# Minibinder variants against a gammaproteobacterial outer membrane beta-barrel protein

Target sequence: MKVKVCASLLAFSCLPLFADSNLAVEINKTSFEDNLIEAQSNAISVTYQHSLNENFSLNGRFGISLYDDEIDGLSPRSRFSVDSLASAYVRFDAFPEQAFNVFATLGYNYVNLNVNSSAGDFGETESDLGYGIGVSYKITEDYSVYLSGETLIDDTDVEMQSYNLGFAFKF

Starting binder sequence: SFNEMRRYVMQLEYLLAEFEKTKNEIKDKEERRKLYNEIKKVLEEILKEADQKDVRKGAKKLIEKVDEELSQ

This is the structural model for those sequences.
Amino acid sequence: MKVKVCASLLAFSCLPLFADSNLAVEINKTSFEDNLIEAQSNAISVTYQHSLNENFSLNGRFGISLYDDEIDGLSPRSRFSVDSLASAYVRFDAFPEQAFNVFATLGYNYVNLNVNSSAGDFGETESDLGYGIGVSYKITEDYSVYLSGETLIDDTDVEMQSYNLGFAFKF
Amino acid sequence: SFNEMRRYVMQLEYLLAEFEKTKNEIKDKEERRKLYNEIKKVLEEILKEADQKDVRKGAKKLIEKVDEELSQ
């Protein structure tokens, strides 16, 4: 019995190759906040979506930073960046049959952060469970546009949010 | 965590500033060397305590600068 469960989990991990898929490009405006700094960074992401049914999908996202922000500190030249973003999440579509749709997301985000300062370059990673809400509009049967807001990291010390504008292609 | 890394970055920035201040403004050679040794002690504690690769690298680089000045 346990071997059959493990084999099922491995088979599930191969499911992303099925048809019922979307590819999206996102522009992400991310905000970072902790006790010491507030900073923003812009990223571009690619999102792969595999539909489980008309309401639920599994999504993977990978993005990289396009633009850094300056931060306050002991060095006025310190710069903050979100070097990369990786996410895995479930998306729920409330009105999947309509051109205008509302959706919610829940999943995990992995963020590689960097601070460039007078003392050098310093990188660290953060990860957390995140959630979001968005709206989408089907331009055609194959193309849609969407706008969403997410909490990527919500920890006692660190908070990250993202506002996303995406363009999705069904294939 | 990023918050922990950020605190070490602030410490390294402060220590770098103190090193440069000592190098450029303290005229008494013995006083400079005393201050260099104090800066080095704090850097060595950071090197023991921190597990972030980049923090350790930054601390080692500044120790090398301090040791270069002490070697004279």

All structures and outcomes here are computed, not measured, with each effect drawn from a comparison of predicted interfaces.

## F to M at position 2, E to H at position 13

In the binder's first helix, F2 rests against target F32, F80, L113, V115, E124 and E126. Binder E13 touches target L74 and hydrogen-bonds to S78 and S117.

For binding to the target, these mutations are predicted to be strongly detrimental, so the starting design remains the baseline. The variant cannot be placed reliably. Losing the phenyl ring or the hydrogen-bonding carboxylate could each be responsible.

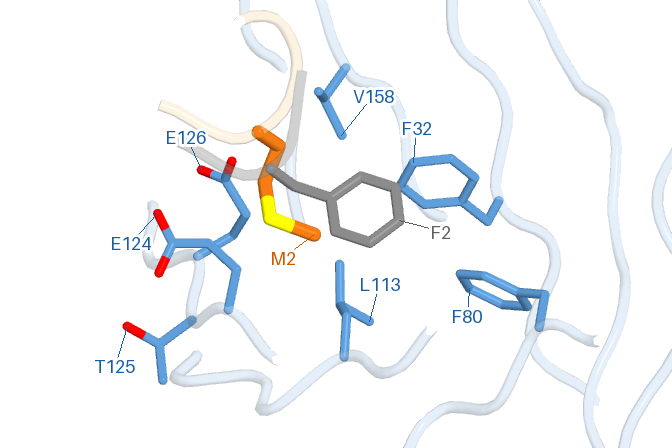
F to M at position 2, laid onto the earlier design's pose near target F32, F80 and L113, with the old side chain gray, the new one orange and target residues blue. Only one of the repeated predictions is pictured each time, with dashes for its possible hydrogen bonds; the description keeps to bonds found in a majority of the models.

## F to M at position 2, V to L at position 55

Binder F2 lies on the largely hydrophobic strand patch around target F32 and F80. V55, in the third helix, touches target F122.

Modeled against the target, this variant shows a large loss in affinity and is dropped. Its position is uncertain. Both replacements are hydrophobic, suggesting that shape matters too: flexible methionine may be a poor substitute for a flat ring.

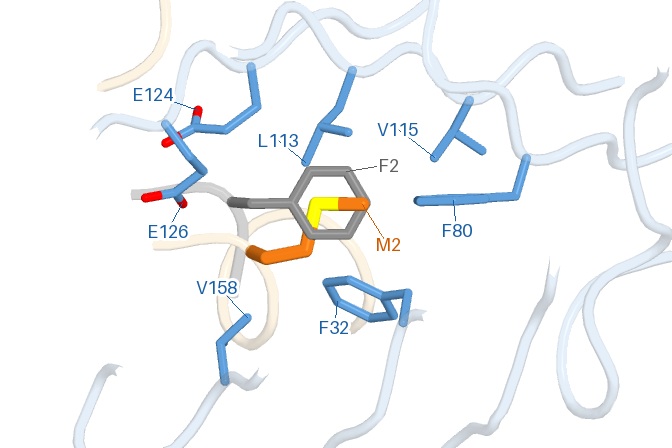
F to M at position 2, with target F32, F80, L113 and V115.

## M to H at position 5, R to I at position 6

In the first helix, binder M5 lies against target F122 and E124, while R6 hydrogen-bonds to the backbone of target D72.

What these mutations do to predicted binding is weaken it, and the baseline stands. No dependable pose emerges. Histidine is shorter and more polar than methionine, and isoleucine cannot make arginine's side-chain hydrogen bond, so either may contribute.

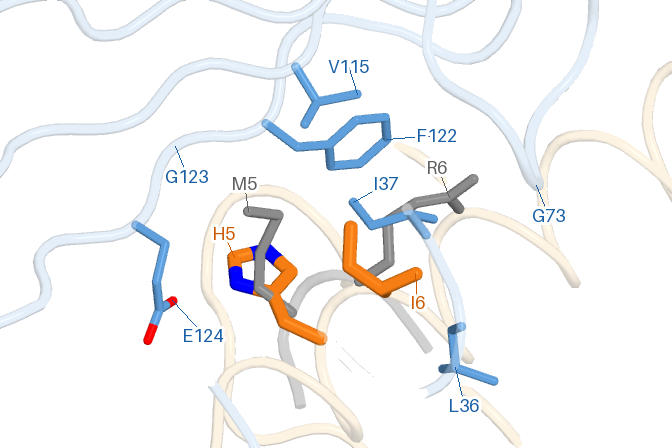
M to H at position 5 and R to I at position 6, with target L36, I37, F122 and E124.

## F to R at position 2, L to I at position 16

Binder F2 contacts the patch containing target F80 and L113. Farther along the helix, L16 touches S118 in a target loop.

What is modeled here is this pair, and it appears to impair binding severely. It is discarded, with its contacts unresolved. Although target E124 and E126 are nearby, arginine's charge probably suits the hydrophobic patch poorly. The isoleucine's share is unknown.

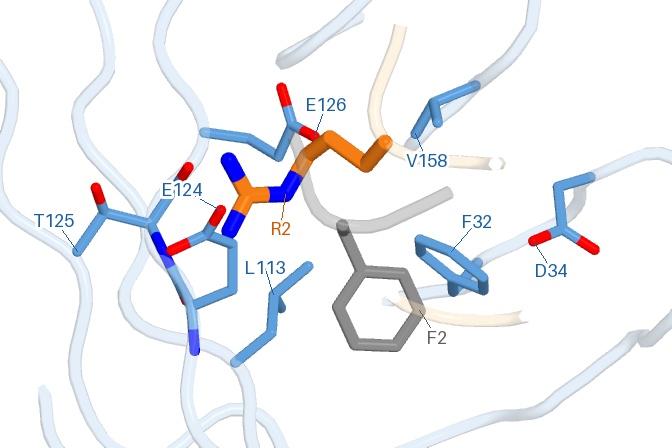
F to R at position 2, laid onto the earlier design's pose near target F32, L113, E124 and E126.

## S to D at position 1, L to A at position 12

Binder S1, ahead of the first helix, makes a backbone hydrogen bond to target E124. Binder L12 leans on target F122.

The binder bearing these mutations falls far below the baseline in predicted binding and is not kept. The model finds no convincing placement. Aspartate may be repelled by target E124 and E126, and alanine offers F122 much less hydrophobic surface.

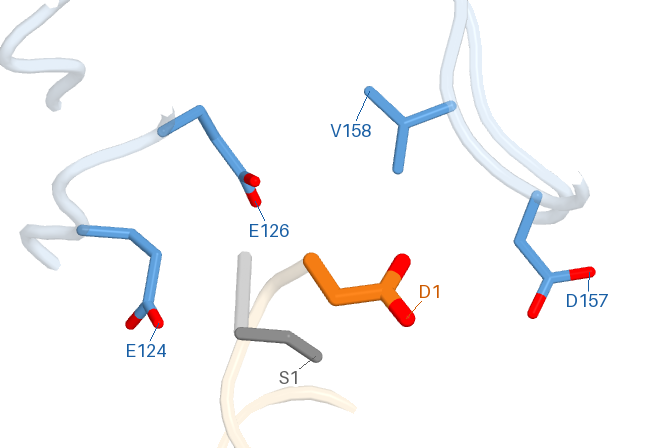
S to D at position 1, with target E124, E126 and D157.

## F to S at position 2, E to N at position 13

Binder F2 covers the target's hydrophobic strand patch, and E13 hydrogen-bonds to target S78 and S117.

For binding to the target, this pair is computed to be highly detrimental, leaving the baseline unchanged. The binding geometry is undetermined. Serine would leave most of the ring's space empty, while the shorter asparagine may not reach both target serines.

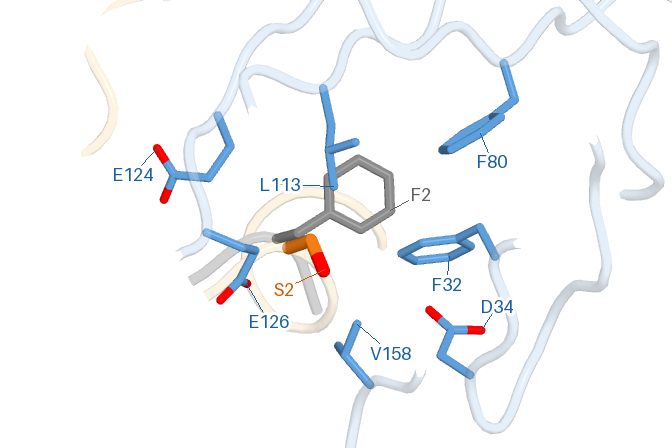
F to S at position 2, laid onto the earlier design's pose near target F32, F80 and L113.

## F to L at position 2, L to F at position 12

Binder F2 meets target F32, F80, L113 and V115, while L12 meets target F122.

This variant, evaluated against the target, gives a large predicted loss in affinity and is set aside. It has no trustworthy pose. The swap preserves composition, so placement seems to matter: leucine may underfill the patch, or the new ring may crowd F122.

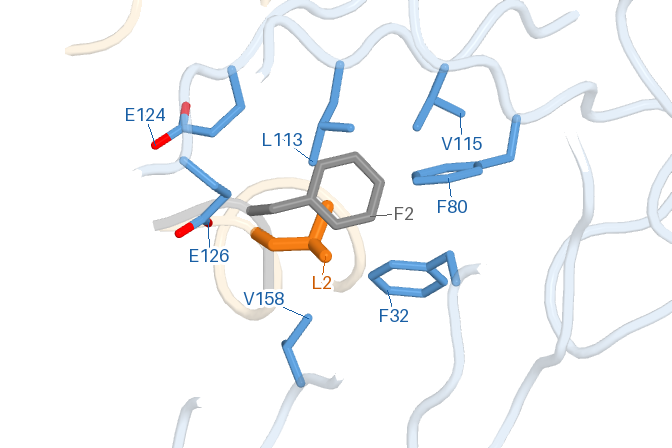
F to L at position 2, with target F32, F80, L113 and V115.

## V to T at position 9, E to K at position 13

Binder V9, in the first helix, contacts target F122. One turn later, E13 accepts hydrogen bonds from target S78 and S117.

What these mutations are expected to do to binding is weaken it greatly, so the baseline holds. The complex is too uncertain to assign contacts. Threonine brings a hydroxyl to a hydrophobic contact, and lysine cannot accept hydrogen bonds. Either could be costly.

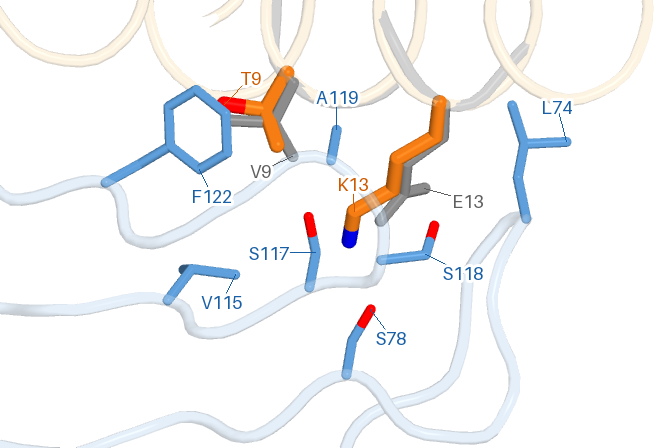
V to T at position 9 and E to K at position 13, laid onto the earlier design's pose near target S78, S117 and F122.

## N to H at position 3, Q to N at position 52

Binder N3, in the first helix, only grazes target D34 and D157. Q52, in a binder loop, has a faint contact with target E124.

This pair is modeled next, and it appears to enhance binding. Both mutations enter the baseline. H3 settles against target D157, N52 hydrogen-bonds to the backbone of target G123, and binder M5 gains contact with target V115. Histidine's broader face and asparagine's shorter reach may each firm up a marginal contact, though their effects cannot be separated.

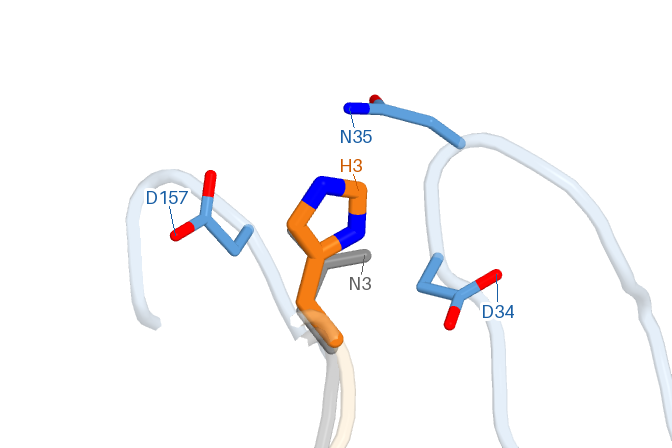
N to H at position 3, with target D34, N35 and D157.

## R to Y at position 6, K to R at position 61

In the new baseline, binder R6 merely brushes target L36, I37, L74 and V115. K61, in the third helix, has no stable target contact.

The binder bearing these mutations is predicted to outperform the baseline and replaces it. Y6 nestles against target L36, I37 and V115, while R61 only skims A119. Binder H3 gains a hydrogen bond to target D34 and contact with L36, N52 adds a hydrogen bond to E124, and M5 loses V115.

An aromatic ring plausibly suits these aliphatic neighbors better than a charged chain, although the tyrosine is not tested alone.

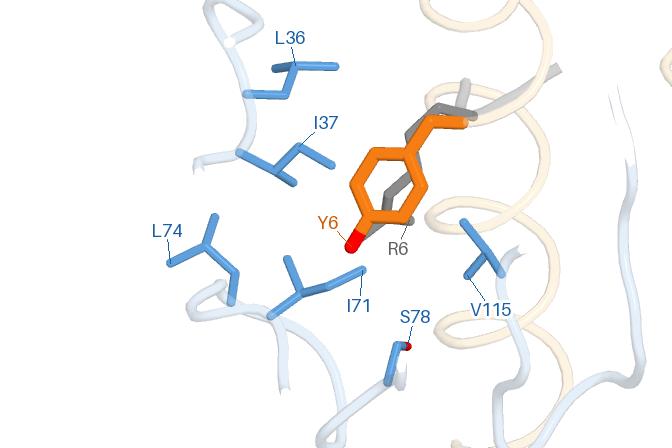
R to Y at position 6, with target L36, I37, L74 and V115.

## M to V at position 10, E to P at position 13

Binder M10 touches L36 in a target loop. E13 now lies against target S75 and S117, still hydrogen-bonding to S78 and S117.

For predicted binding, these mutations are severely detrimental, and neither is kept. No reliable arrangement is found. Proline removes the carboxylate and probably distorts the helix, while valine may fall short of L36.

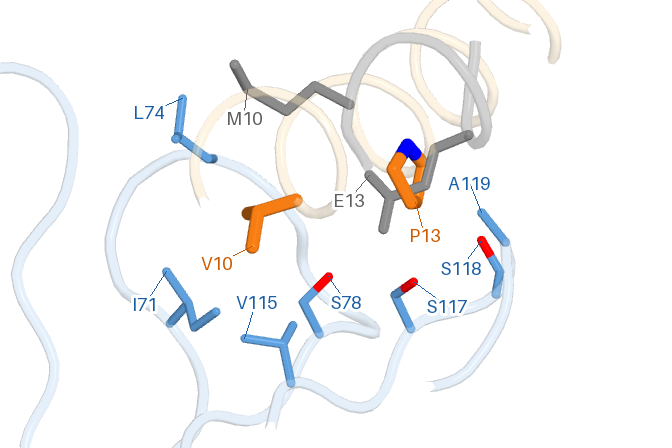
M to V at position 10 and E to P at position 13, with target L74, S78 and S117.

## M to F at position 10, N to Q at position 52

Binder M10 contacts target L36, and N52 hydrogen-bonds to target E124 and the G123 backbone.

Against the target, this variant shows a large computed loss in affinity, and the baseline stays. F10 touches target L74 instead of L36, and binder Y6 also loses L36. Q52 forfeits the hydrogen bonds and only grazes E124. As glutamine also made little contact originally, the shorter amide seems to fit better, but the changes around L36 may matter too.

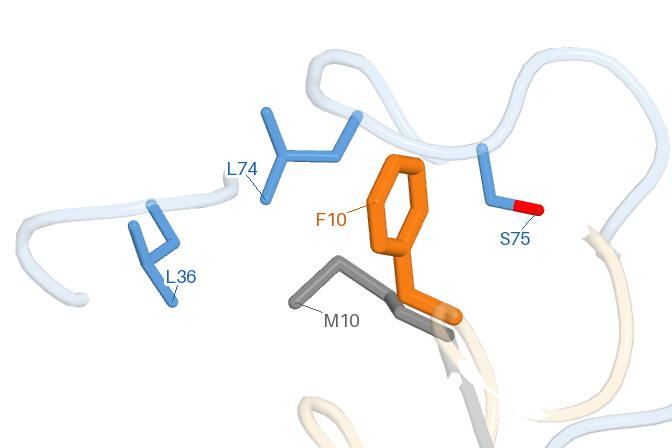
M to F at position 10, with target L36, L74 and S75.

## V to I at position 9, L to T at position 16

Binder V9 rests on target F122, and L16 on target S118.

What this pair does to modeled binding is leave it about as is, so it is not adopted. I9 keeps F122 and adds target L74 and V115, but T16 makes no lasting contact. Binder M10 loses L36, and E13 loses its hydrogen bond to S78 and its close packing with S117. The added hydrophobic contact may offset these losses.

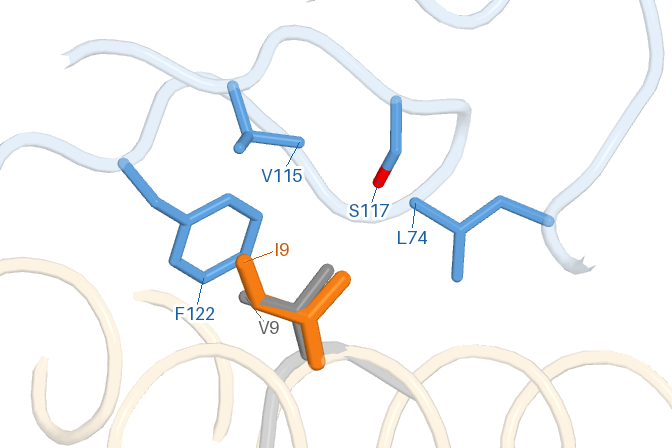
V to I at position 9, with target L74, V115 and F122.

## E to M at position 13, V to L at position 55

Binder E13 touches target S75 and hydrogen-bonds to S78 and S117, while V55 contacts target F122.

The model of this pair suggests impaired binding, and the baseline is retained. M13 touches only S117, without hydrogen bonds, whereas L55 preserves the F122 contact. The lost polar interactions are the likelier cause, consistent with the lower predictions for every variant replacing E13.

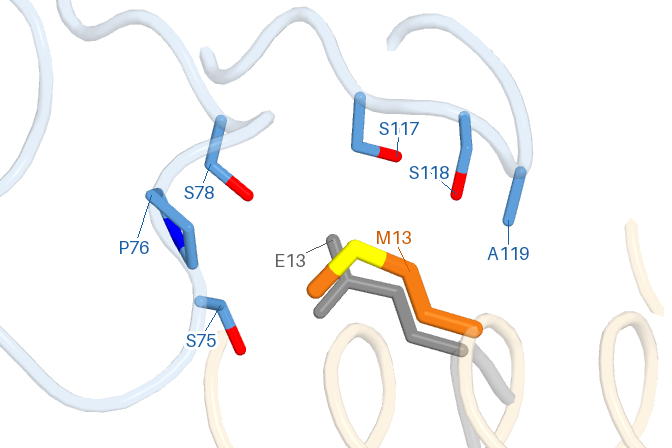
E to M at position 13, with target S75, S78 and S117.

## F to Y at position 2, V to A at position 55

Binder F2 contacts its original target patch, now including I37. V55 lies against target F122.

The binder bearing these mutations is predicted to underperform the baseline by a wide margin and is dropped. Y2 retains much of the patch and the backbone hydrogen bond to E126, but loses V115 and E124. A55 scarcely reaches F122, and binder M10 loses L36. The added hydroxyl may shift the ring, and alanine may be too small.

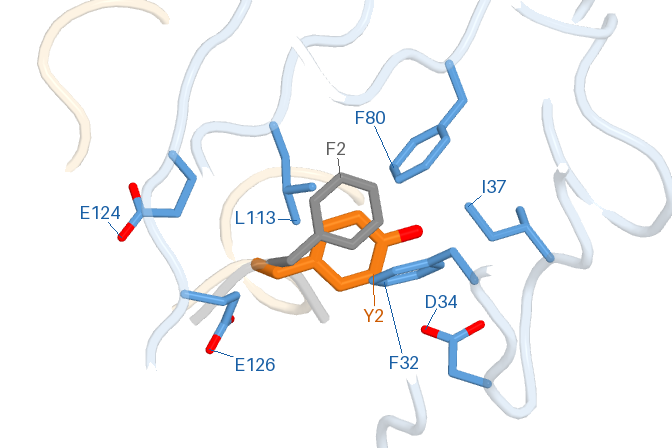
F to Y at position 2, with target F32, I37, F80 and L113.

## The best design and what the target favors

The best design carries N to H at position 3, R to Y at position 6, Q to N at position 52 and K to R at position 61. Its modeled interface is confident, and its predicted binding far exceeds the starting design's.

Final sequence: SFHEMYRYVMQLEYLLAEFEKTKNEIKDKEERRKLYNEIKKVLEEILKEADNKDVRKGAKRLIEKVDEELSQ

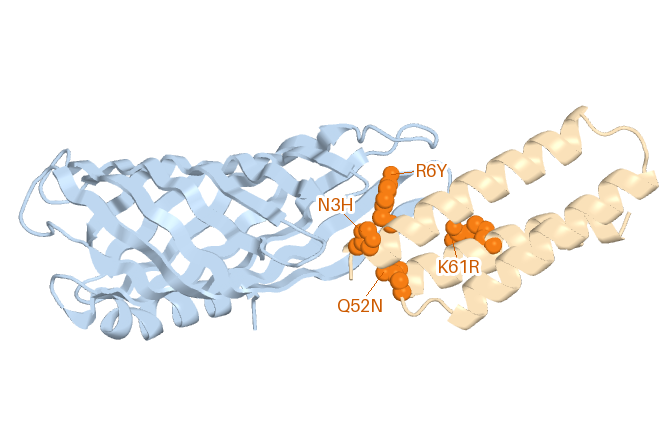
The final complex, with the target pale blue, the binder pale orange and side chains that differ from the start as orange spheres.

Because all mutations come in pairs, preferences at single positions are inferences. The predictions favor phenylalanine at binder position 2, against target F32, I37, F80, L113 and V115. Every variant replacing it fares far worse. They also favor hydrophobic side chains around target F122, supplied by binder M5, V9, L12 and V55, and beside target L36, supplied by Y6 and M10.

Polar contacts complete the modeled interface. Binder E13 pairs with target S78 and S117, H3 sits by D34 and D157, and N52 bonds to G123 and E124. Binder D54 also bonds to the G123 backbone, while the backbone at positions 1 and 2 engages E124 and E126.

The predictions argue against replacing F2 or E13, shrinking or adding polarity to the side chains around target F122, lengthening N52, placing an acid at position 1, or putting proline within the first helix.